# Substitutions in an antibody Fv modelled against thiamine S protein

The target was thiamine S protein from Methanofollis.

Target sequence: MECTLHFPREGVTLTYTGAAGDTWETALLSLGVNPDTVIVFANGVPVPQDDEIKIDEAEIISTCSRG

Starting Fv, numbered sequentially along each chain: VH: QVQLVQSGAEVKKPGASVKVSCKASGYTFTDYFMHWVRQAPGQGLEWMGYISPLTGKASYHQNFKDRVTMTRDTSISTAYMELSRLRSDDTAVYYCARDLLPHITTKIMAIWGQGTTVTVSS VL: DIVMSQSPSSLSASVGDRVTITCKSSQSLDFEVIGKNLLAWYQQKPGKSPKLLIYWASKLESGVPDRFSGSGSGTDFTLTISSLQPEDFATYYCQQTRDGSTFGQGTKLEIK

Computed backbone of the complex, before any changes:
Amino acid sequence: MECTLHFPREGVTLTYTGAAGDTWETALLSLGVNPDTVIVFANGVPVPQDDEIKIDEAEIISTCSRG
Amino acid sequence: QVQLVQSGAEVKKPGASVKVSCKASGYTFTDYFMHWVRQAPGQGLEWMGYISPLTGKASYHQNFKDRVTMTRDTSISTAYMELSRLRSDDTAVYYCARDLLPHITTKIMAIWGQGTTVTVSS
Amino acid sequence: DIVMSQSPSSLSASVGDRVTITCKSSQSLDFEVIGKNLLAWYQQKPGKSPKLLIYWASKLESGVPDRFSGSGSGTDFTLTISSLQPEDFATYYCQQTRDGSTFGQGTKLEIK
Repeated sequence: MECTLHFPREGVTLTYTGAAGDTWETALLSLGVNPDTVIVFANGVPVPQDDEIKIDEAEIISTCSRG
Repeated sequence: QVQLVQSGAEVKKPGASVKVSCKASGYTFTDYFMHWVRQAPGQGLEWMGYISPLTGKASYHQNFKDRVTMTRDTSISTAYMELSRLRSDDTAVYYCARDLLPHITTKIMAIWGQGTTVTVSS
Repeated sequence: DIVMSQSPSSLSASVGDRVTITCKSSQSLDFEVIGKNLLAWYQQKPGKSPKLLIYWASKLESGVPDRFSGSGSGTDFTLTISSLQPEDFATYYCQQTRDGSTFGQGTKLEIK
């Protein structure tokens, strides 16, 4: 499967390809993203990161650093 | 041993097309994105785009999107780049290059083919 | 496209010298989400394909000698060769990977 990952705050777009059953957390970790620092939005709705990727596009919203 | 082996040199006339092949070995072909980069004589490097060998979907740089087609054949682990309506300024060495990481387009090119010289002259 | 400008266009140096090559991007290459800058460095010898040296601005690729290092952030980046060797005669390219990809125009390093 293939999913386009948009990072709107950063202005970056990446493409992830993986096996069936891959989760959002799997994709984030493959990029080196700390899952605790982002929220995944699928079709405009936040989704759990342990959900399987079943769509071809998502937004990855970084949370502000809290220092 | 990871290796990308490209097809041989080509001489073409203006207006023709060229199709360069890039055969991968030593790794799982469908796990990594494949990039194409060209280099005109005495010039720098110019990124042309990439293809996902898993899905066959390609993304092209705006300068090439009207004339380039990138494809692959997973049964023989081979990627292809076809450039149409050739002009003399398309004379270059054309490289395939594998992305650094599996499953993601980093556009960092860790493994390069040996290059294919394409000469366009009347 | 993000424009990548390298400086100098060429230089001559002696074996054992410390050499620095700079690269400036027209936009920030900082990707805060992974804490990396989306910049790579390549070496190309005459008649050969490019070879990856450094990625994410400072990460050394496997098998590359540790006399090569990368530094910088945002829009300003540096490749350093700490003690120049005869085999380091080459052209060096920086590359942005934030938006499509573009390369600097190259820096030709000649050994005196």

All structures and effects were derived from computation, and none was measured experimentally.

## Heavy-chain F33S, T55H and K57N

In the starting Fv, heavy-chain F33 lay against target T15 and T17, while heavy-chain T55 and K57 contacted target E2, the threonine through a hydrogen bond. Replacing all three was predicted to be damaging, and the starting Fv remained the parent sequence. The mutant could not be placed reliably on the target. Lost aromatic packing or disturbed contacts with the glutamate may have contributed, but the substitutions were not separated.

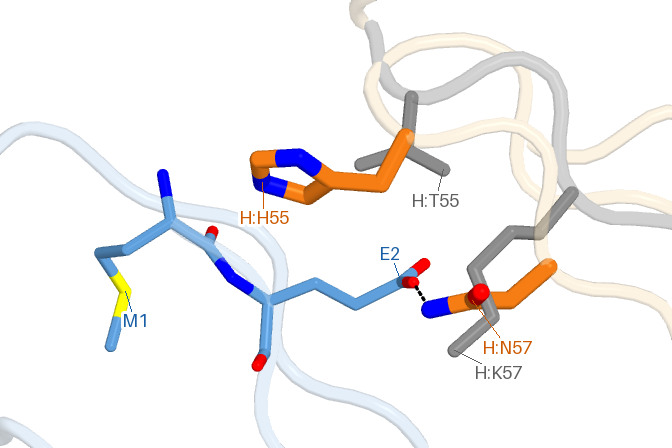
Heavy-chain T55H and K57N are shown near target M1 and E2, with old side chains gray, new ones orange and target residues blue. Dashes in these pictures mark polar contacts in a single prediction; the text goes by what most predictions agree on, which may be fewer bonds.

## Heavy-chain S52N, L54H and T105L

Heavy-chain S52 and L54 only grazed the target around T17, whereas heavy-chain T105 hydrogen-bonded to the backbone of target T15 through both its backbone and its side chain. This mutant was predicted to be severely damaging and was dropped. No dependable binding mode emerged. Leucine lacks the threonine hydroxyl, a plausible cost, although either accompanying substitution could also have mattered.

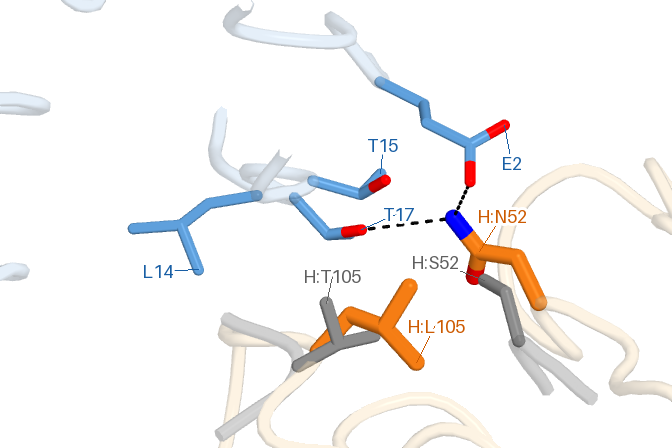
Heavy-chain T105L and S52N are shown with target E2, L14, T15 and T17.

## Heavy-chain F33K and light-chain F31H

Heavy-chain F33 covered target T15 and T17, and light-chain F31 rested on target F7, E10 and V12. Exchanging both phenylalanines was predicted to be highly damaging, so both were retained. The mutant's placement was uncertain, but more polar side chains probably suited one or both packing sites poorly.

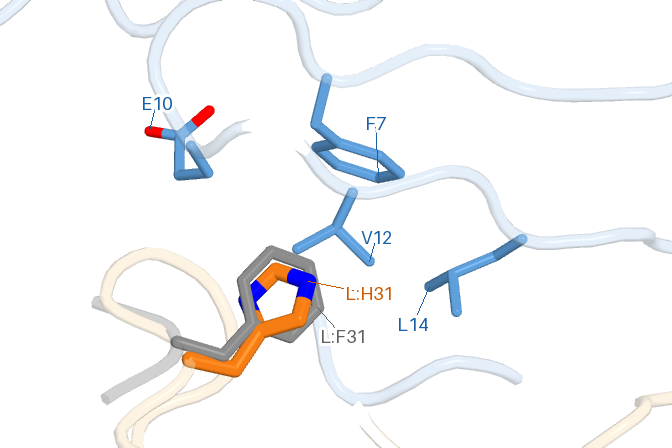
Light-chain F31H is shown with target F7, E10, V12 and L14.

## Heavy-chain T105P

This substitution affected only heavy-chain T105, the CDR-H3 residue paired with the target strand at T15. Proline was predicted to be damaging and was not adopted. Although the model gave no trustworthy contacts, proline has neither a backbone NH nor a hydroxyl, so it presumably could not reproduce the threonine's hydrogen bonding.

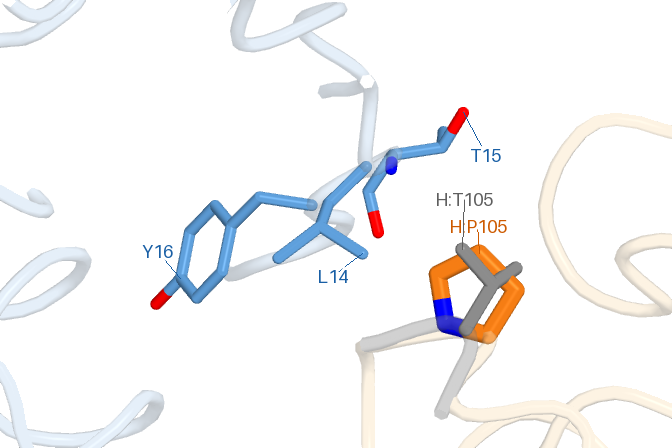
Heavy-chain T105P is overlaid on the parent's pose beside target L14, T15 and Y16.

## Heavy-chain Y50L and L54Y

In CDR-H2, heavy-chain Y50 brushed target T15, and heavy-chain L54 made marginal contact with target M1, T17 and G18. The pair of substitutions was predicted to be tolerated, with no clear benefit, and the parent sequence stood. Heavy-chain L50 had no persistent partner, while heavy-chain Y54 leaned on target T17. Both changes may have been unimportant, or a loss may have offset a gain.

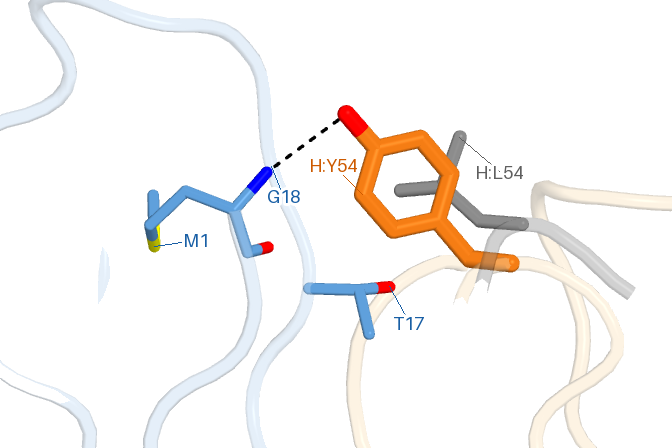
Heavy-chain L54Y is shown with target M1, T17 and G18.

## Heavy-chain T105H with light-chain F31Y and V33W

Heavy-chain T105 bonded to target T15, while light-chain F31 and V33 shared a patch around target F7 and E10. The three larger replacements were together predicted to be strongly damaging and were discarded. The complex could not be modelled with confidence. Crowding at CDR-L1 and loss of the threonine hydroxyl were both possible causes.

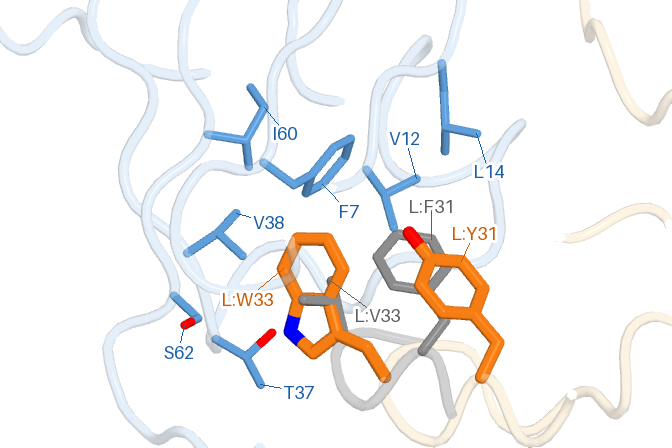
Light-chain V33W and F31Y are shown with target F7, V12, L14, T37, V38, I60 and S62.

## Heavy-chain L54N

Heavy-chain L54, which scarcely reached target M1, T17 and G18, was here replaced alone. Asparagine was predicted to be highly advantageous, and this mutant became the parent sequence. The new side chain hydrogen-bonded to target T17 and to the backbone of target G18. Its short amide apparently satisfied polar groups at the end of the strand that neither leucine nor tyrosine had bonded to.

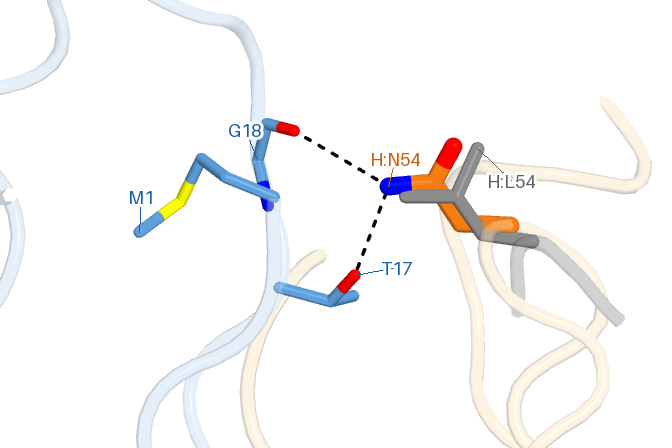
Heavy-chain L54N is shown with target M1, T17 and G18.

## Heavy-chain S52H and T55K with light-chain I34L

In the new parent sequence, heavy-chain S52 and T55 both hydrogen-bonded to target E2, and light-chain I34 touched target V33. This combination was predicted to be severely damaging and was not kept. No reliable pose was obtained. Two small hydroxyl-bearing residues may have fitted the glutamate better than their bulkier replacements, though a light-chain contribution could not be excluded.

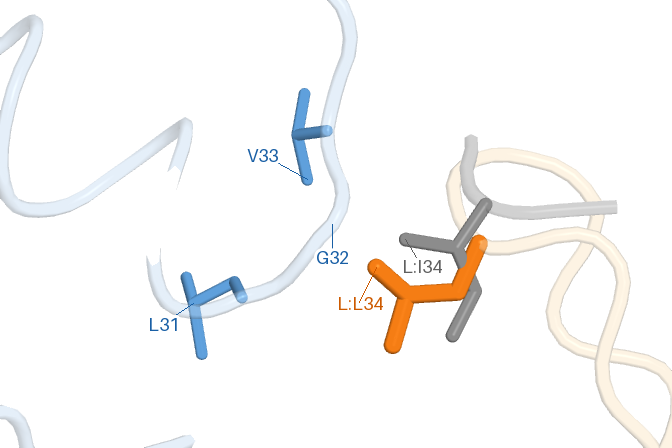
Light-chain I34L is shown with target L31, G32 and V33.

## Heavy-chain K57P and I104Q

Heavy-chain K57 lay along target E2, and heavy-chain I104 sat against target Y16 and L31. A strongly damaging effect was predicted, leaving the parent sequence unchanged. The proline hardly reached target E2. The glutamine still met target L31 and bonded to the backbone of target S30, but left target Y16. Heavy-chain H103 also lost its packing against that tyrosine, and heavy-chain N54 lost both hydrogen bonds, suggesting a wider disturbance that the new bond could not repay.

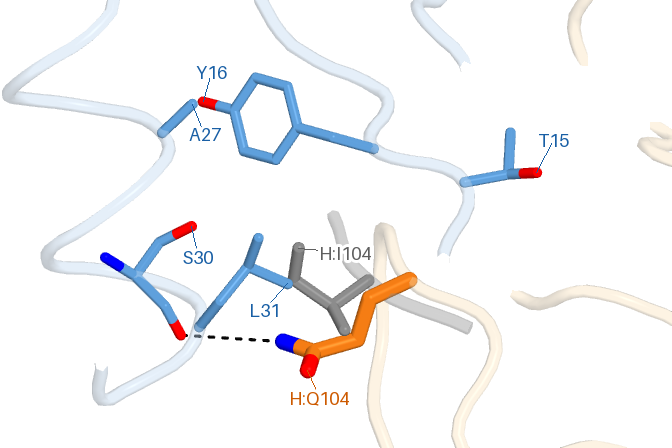
Heavy-chain I104Q is shown with target T15, Y16, A27, S30 and L31.

## Heavy-chain K57R and light-chain V33K

Heavy-chain K57 contacted target E2, while light-chain V33 nestled among target F7, E10 and V33. These substitutions were predicted to be highly damaging and were set aside. The arginine formed a salt bridge with target D56 in place of the earlier contact. The lysine touched target E10, V33 and V38 and bonded to target S62, but no longer met target F7. Light-chain R98 also gained packing against target V12. The added contacts did not explain the outcome, although placing a charge among valines may have been costly.

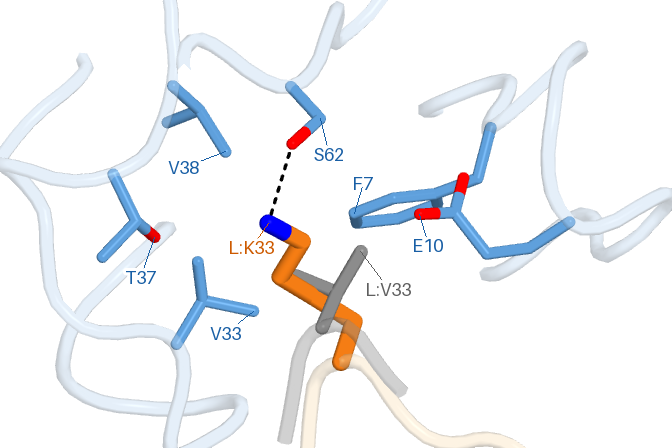
Light-chain V33K is shown with target F7, E10, V33, T37, V38 and S62.

## Light-chain E32S, V33P and K59T

Light-chain E32 and K59 had no stable target partners, whereas light-chain V33 contacted target F7, E10 and V33. The triple substitution was predicted to be advantageous and was carried forward. The proline kept the valine's partners, the serine grazed target E10, and the threonine made no lasting contact. Light-chain I34 additionally reached target L31. Proline may have stiffened CDR-L1, and removing a glutamate may have eased repulsion from target E10, but neither effect was isolated.

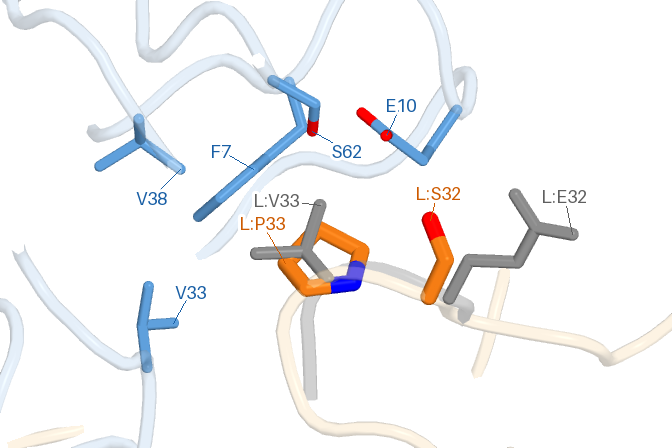
Light-chain V33P and E32S are shown with target F7, E10, V33, V38 and S62.

## Heavy-chain K107Y and light-chain R98Y

Heavy-chain K107 lightly touched target T13 and L14, and light-chain R98 hydrogen-bonded to the backbone of target E10. Predicted to be advantageous as a pair, both tyrosines entered the parent sequence. Light-chain Y98 preserved the hydrogen bond and added packing against target E10 and V12. Heavy-chain Y107 stayed peripheral, and light-chain F31 lost contact with target L14. The new ring packing in CDR-L3 was a plausible source of the gain, though either substitution could have contributed.

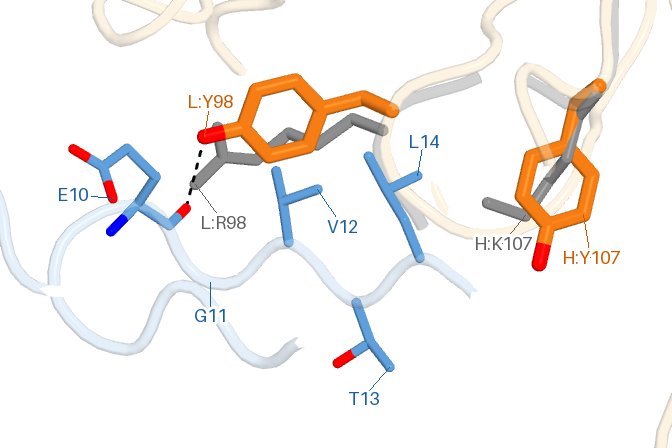
Light-chain R98Y and heavy-chain K107Y are shown with target E10, G11, V12, T13 and L14.

## Heavy-chain N54L and light-chain P33V

Heavy-chain N54 bonded to target T17 and G18, and light-chain P33 now rested on target F7 and E10. Restoring the starting residues was predicted to be damaging, and neither reversion was kept. The valine added contact with target V33, but the leucine merely lay against target T17, and heavy-chain S52 lost its bond to target E2. Given the earlier single substitution at heavy-chain position 54, weakened hydrogen bonding in CDR-H2 was the likelier cause.

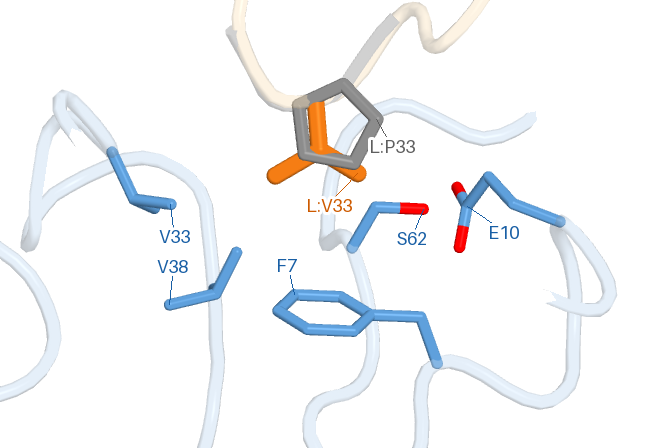
Light-chain P33V is shown with target F7, E10, V33, V38 and S62.

## Heavy-chain I104L

Heavy-chain I104 bridged Y16 on the target's strand and L31 on its helix. Its isomer leucine was predicted to be damaging, so isoleucine stayed. Leucine kept both partners and also touched target S30, leaving the result unexplained by contacts alone. The β-branched isoleucine may have better supported an extended backbone beside the strand.

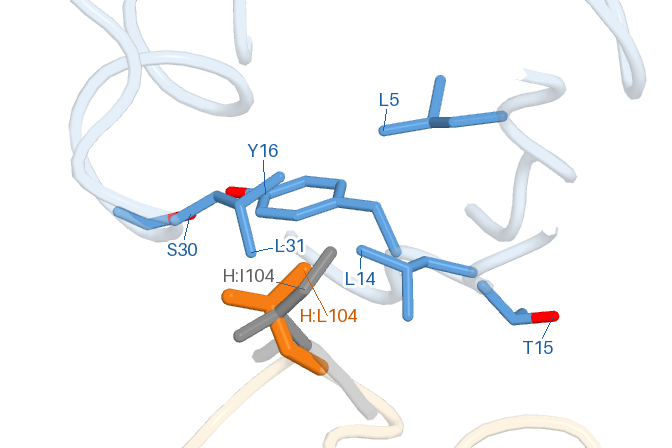
Heavy-chain I104L is shown with target L5, L14, T15, Y16, S30 and L31.

## Heavy-chain N54L and T55S

Heavy-chain N54 engaged target T17 and G18, while heavy-chain T55 both bonded to and pressed against target E2. The double substitution was predicted to be strongly damaging and was rejected. The leucine touched target T17 without hydrogen bonding. The serine kept the bond to target E2, but neither it nor heavy-chain K57 packed there any longer. Removing the threonine methyl group may therefore have compounded the loss of the amide.

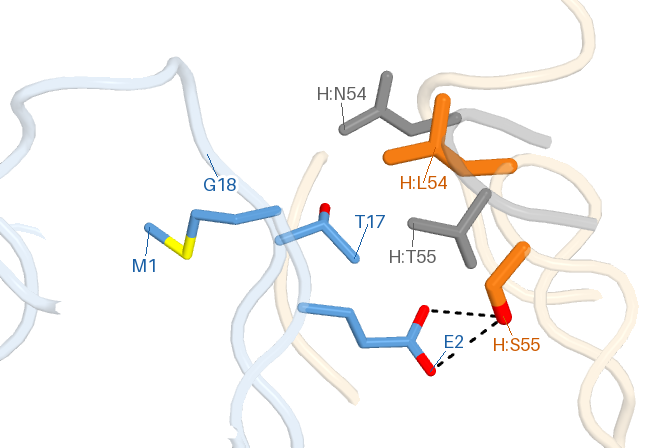
Heavy-chain N54L and T55S are shown with target M1, E2, T17 and G18.

## Heavy-chain S52N and N54K with light-chain Y98R

Heavy-chain S52 bonded to target E2, heavy-chain N54 bonded to target T17 and G18, and light-chain Y98 covered target E10 and V12. This mutant was predicted to be damaging and did not replace the parent sequence. The asparagine bonded to target E2 and T17, but the lysine only skimmed target T17 and G18. The arginine retained just the bond to the backbone of target E10, and heavy-chain T55 lost its packing against target E2. These losses probably outweighed the asparagine's added contacts.

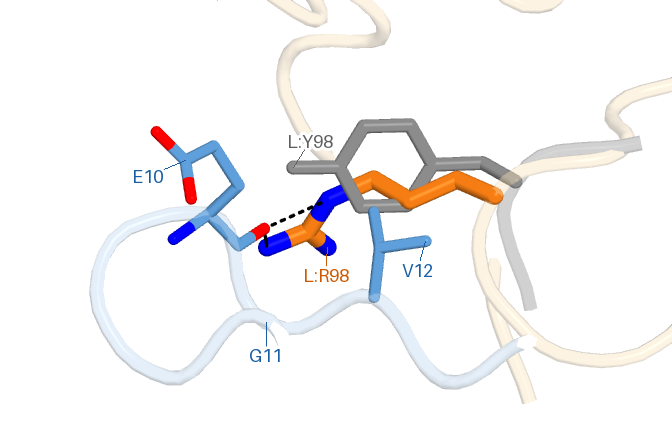
Light-chain Y98R is shown with target E10, G11 and V12.

## Heavy-chain L54N and K107Y with light-chain E32S, V33P, K59T and R98Y

The highest-ranked design combined these six substitutions. Together they were predicted to be highly advantageous relative to the starting Fv, and the interface was modelled with confidence.

Final Fv: VH: QVQLVQSGAEVKKPGASVKVSCKASGYTFTDYFMHWVRQAPGQGLEWMGYISPNTGKASYHQNFKDRVTMTRDTSISTAYMELSRLRSDDTAVYYCARDLLPHITTYIMAIWGQGTTVTVSS VL: DIVMSQSPSSLSASVGDRVTITCKSSQSLDFSPIGKNLLAWYQQKPGKSPKLLIYWASTLESGVPDRFSGSGSGTDFTLTISSLQPEDFATYYCQQTYDGSTFGQGTKLEIK

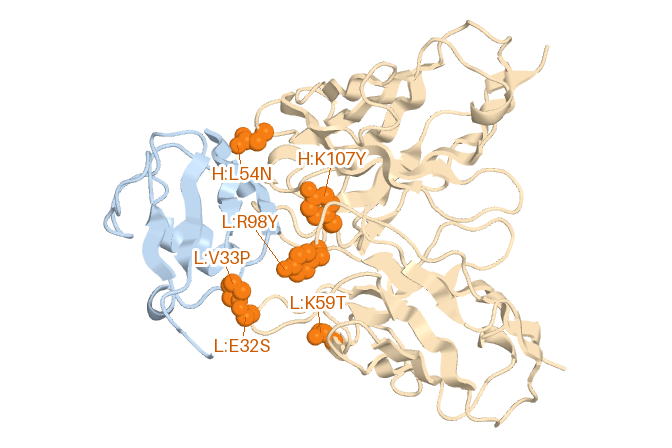
The whole final complex is shown with the target pale blue, the binder pale orange and side chains that differ from the start as orange spheres.

The predictions favored a binder whose CDR-H3 paired with the target strand, with heavy-chain H103 and T105 bonding to the backbones of target T17 and T15, respectively. Between them, heavy-chain I104 supplied a branched hydrophobic contact with target Y16 and L31. Heavy-chain F33 laid a ring against the same strand.

In CDR-H2, compact polar side chains were preferred: heavy-chain S52 and T55 for target E2, with heavy-chain K57 alongside, and heavy-chain N54 for target T17 and G18. That asparagine was the only gain traced to a single substitution. On the light chain, the models favored nonpolar or aromatic packing, with F31, P33 and Y98 around target F7, E10 and V12, and light-chain I34 against target L31 to V33.

The predictions argued most directly against leucine at heavy-chain positions 54 and 104 and proline at heavy-chain position 105. Less certainly, because the evidence came from combined substitutions, they disfavored replacing either interface phenylalanine, enlarging the small residues around target E2, or placing bulk or charge at light-chain position 33. Additional contacts did not improve predicted binding when the established hydrogen bonds were given up for them.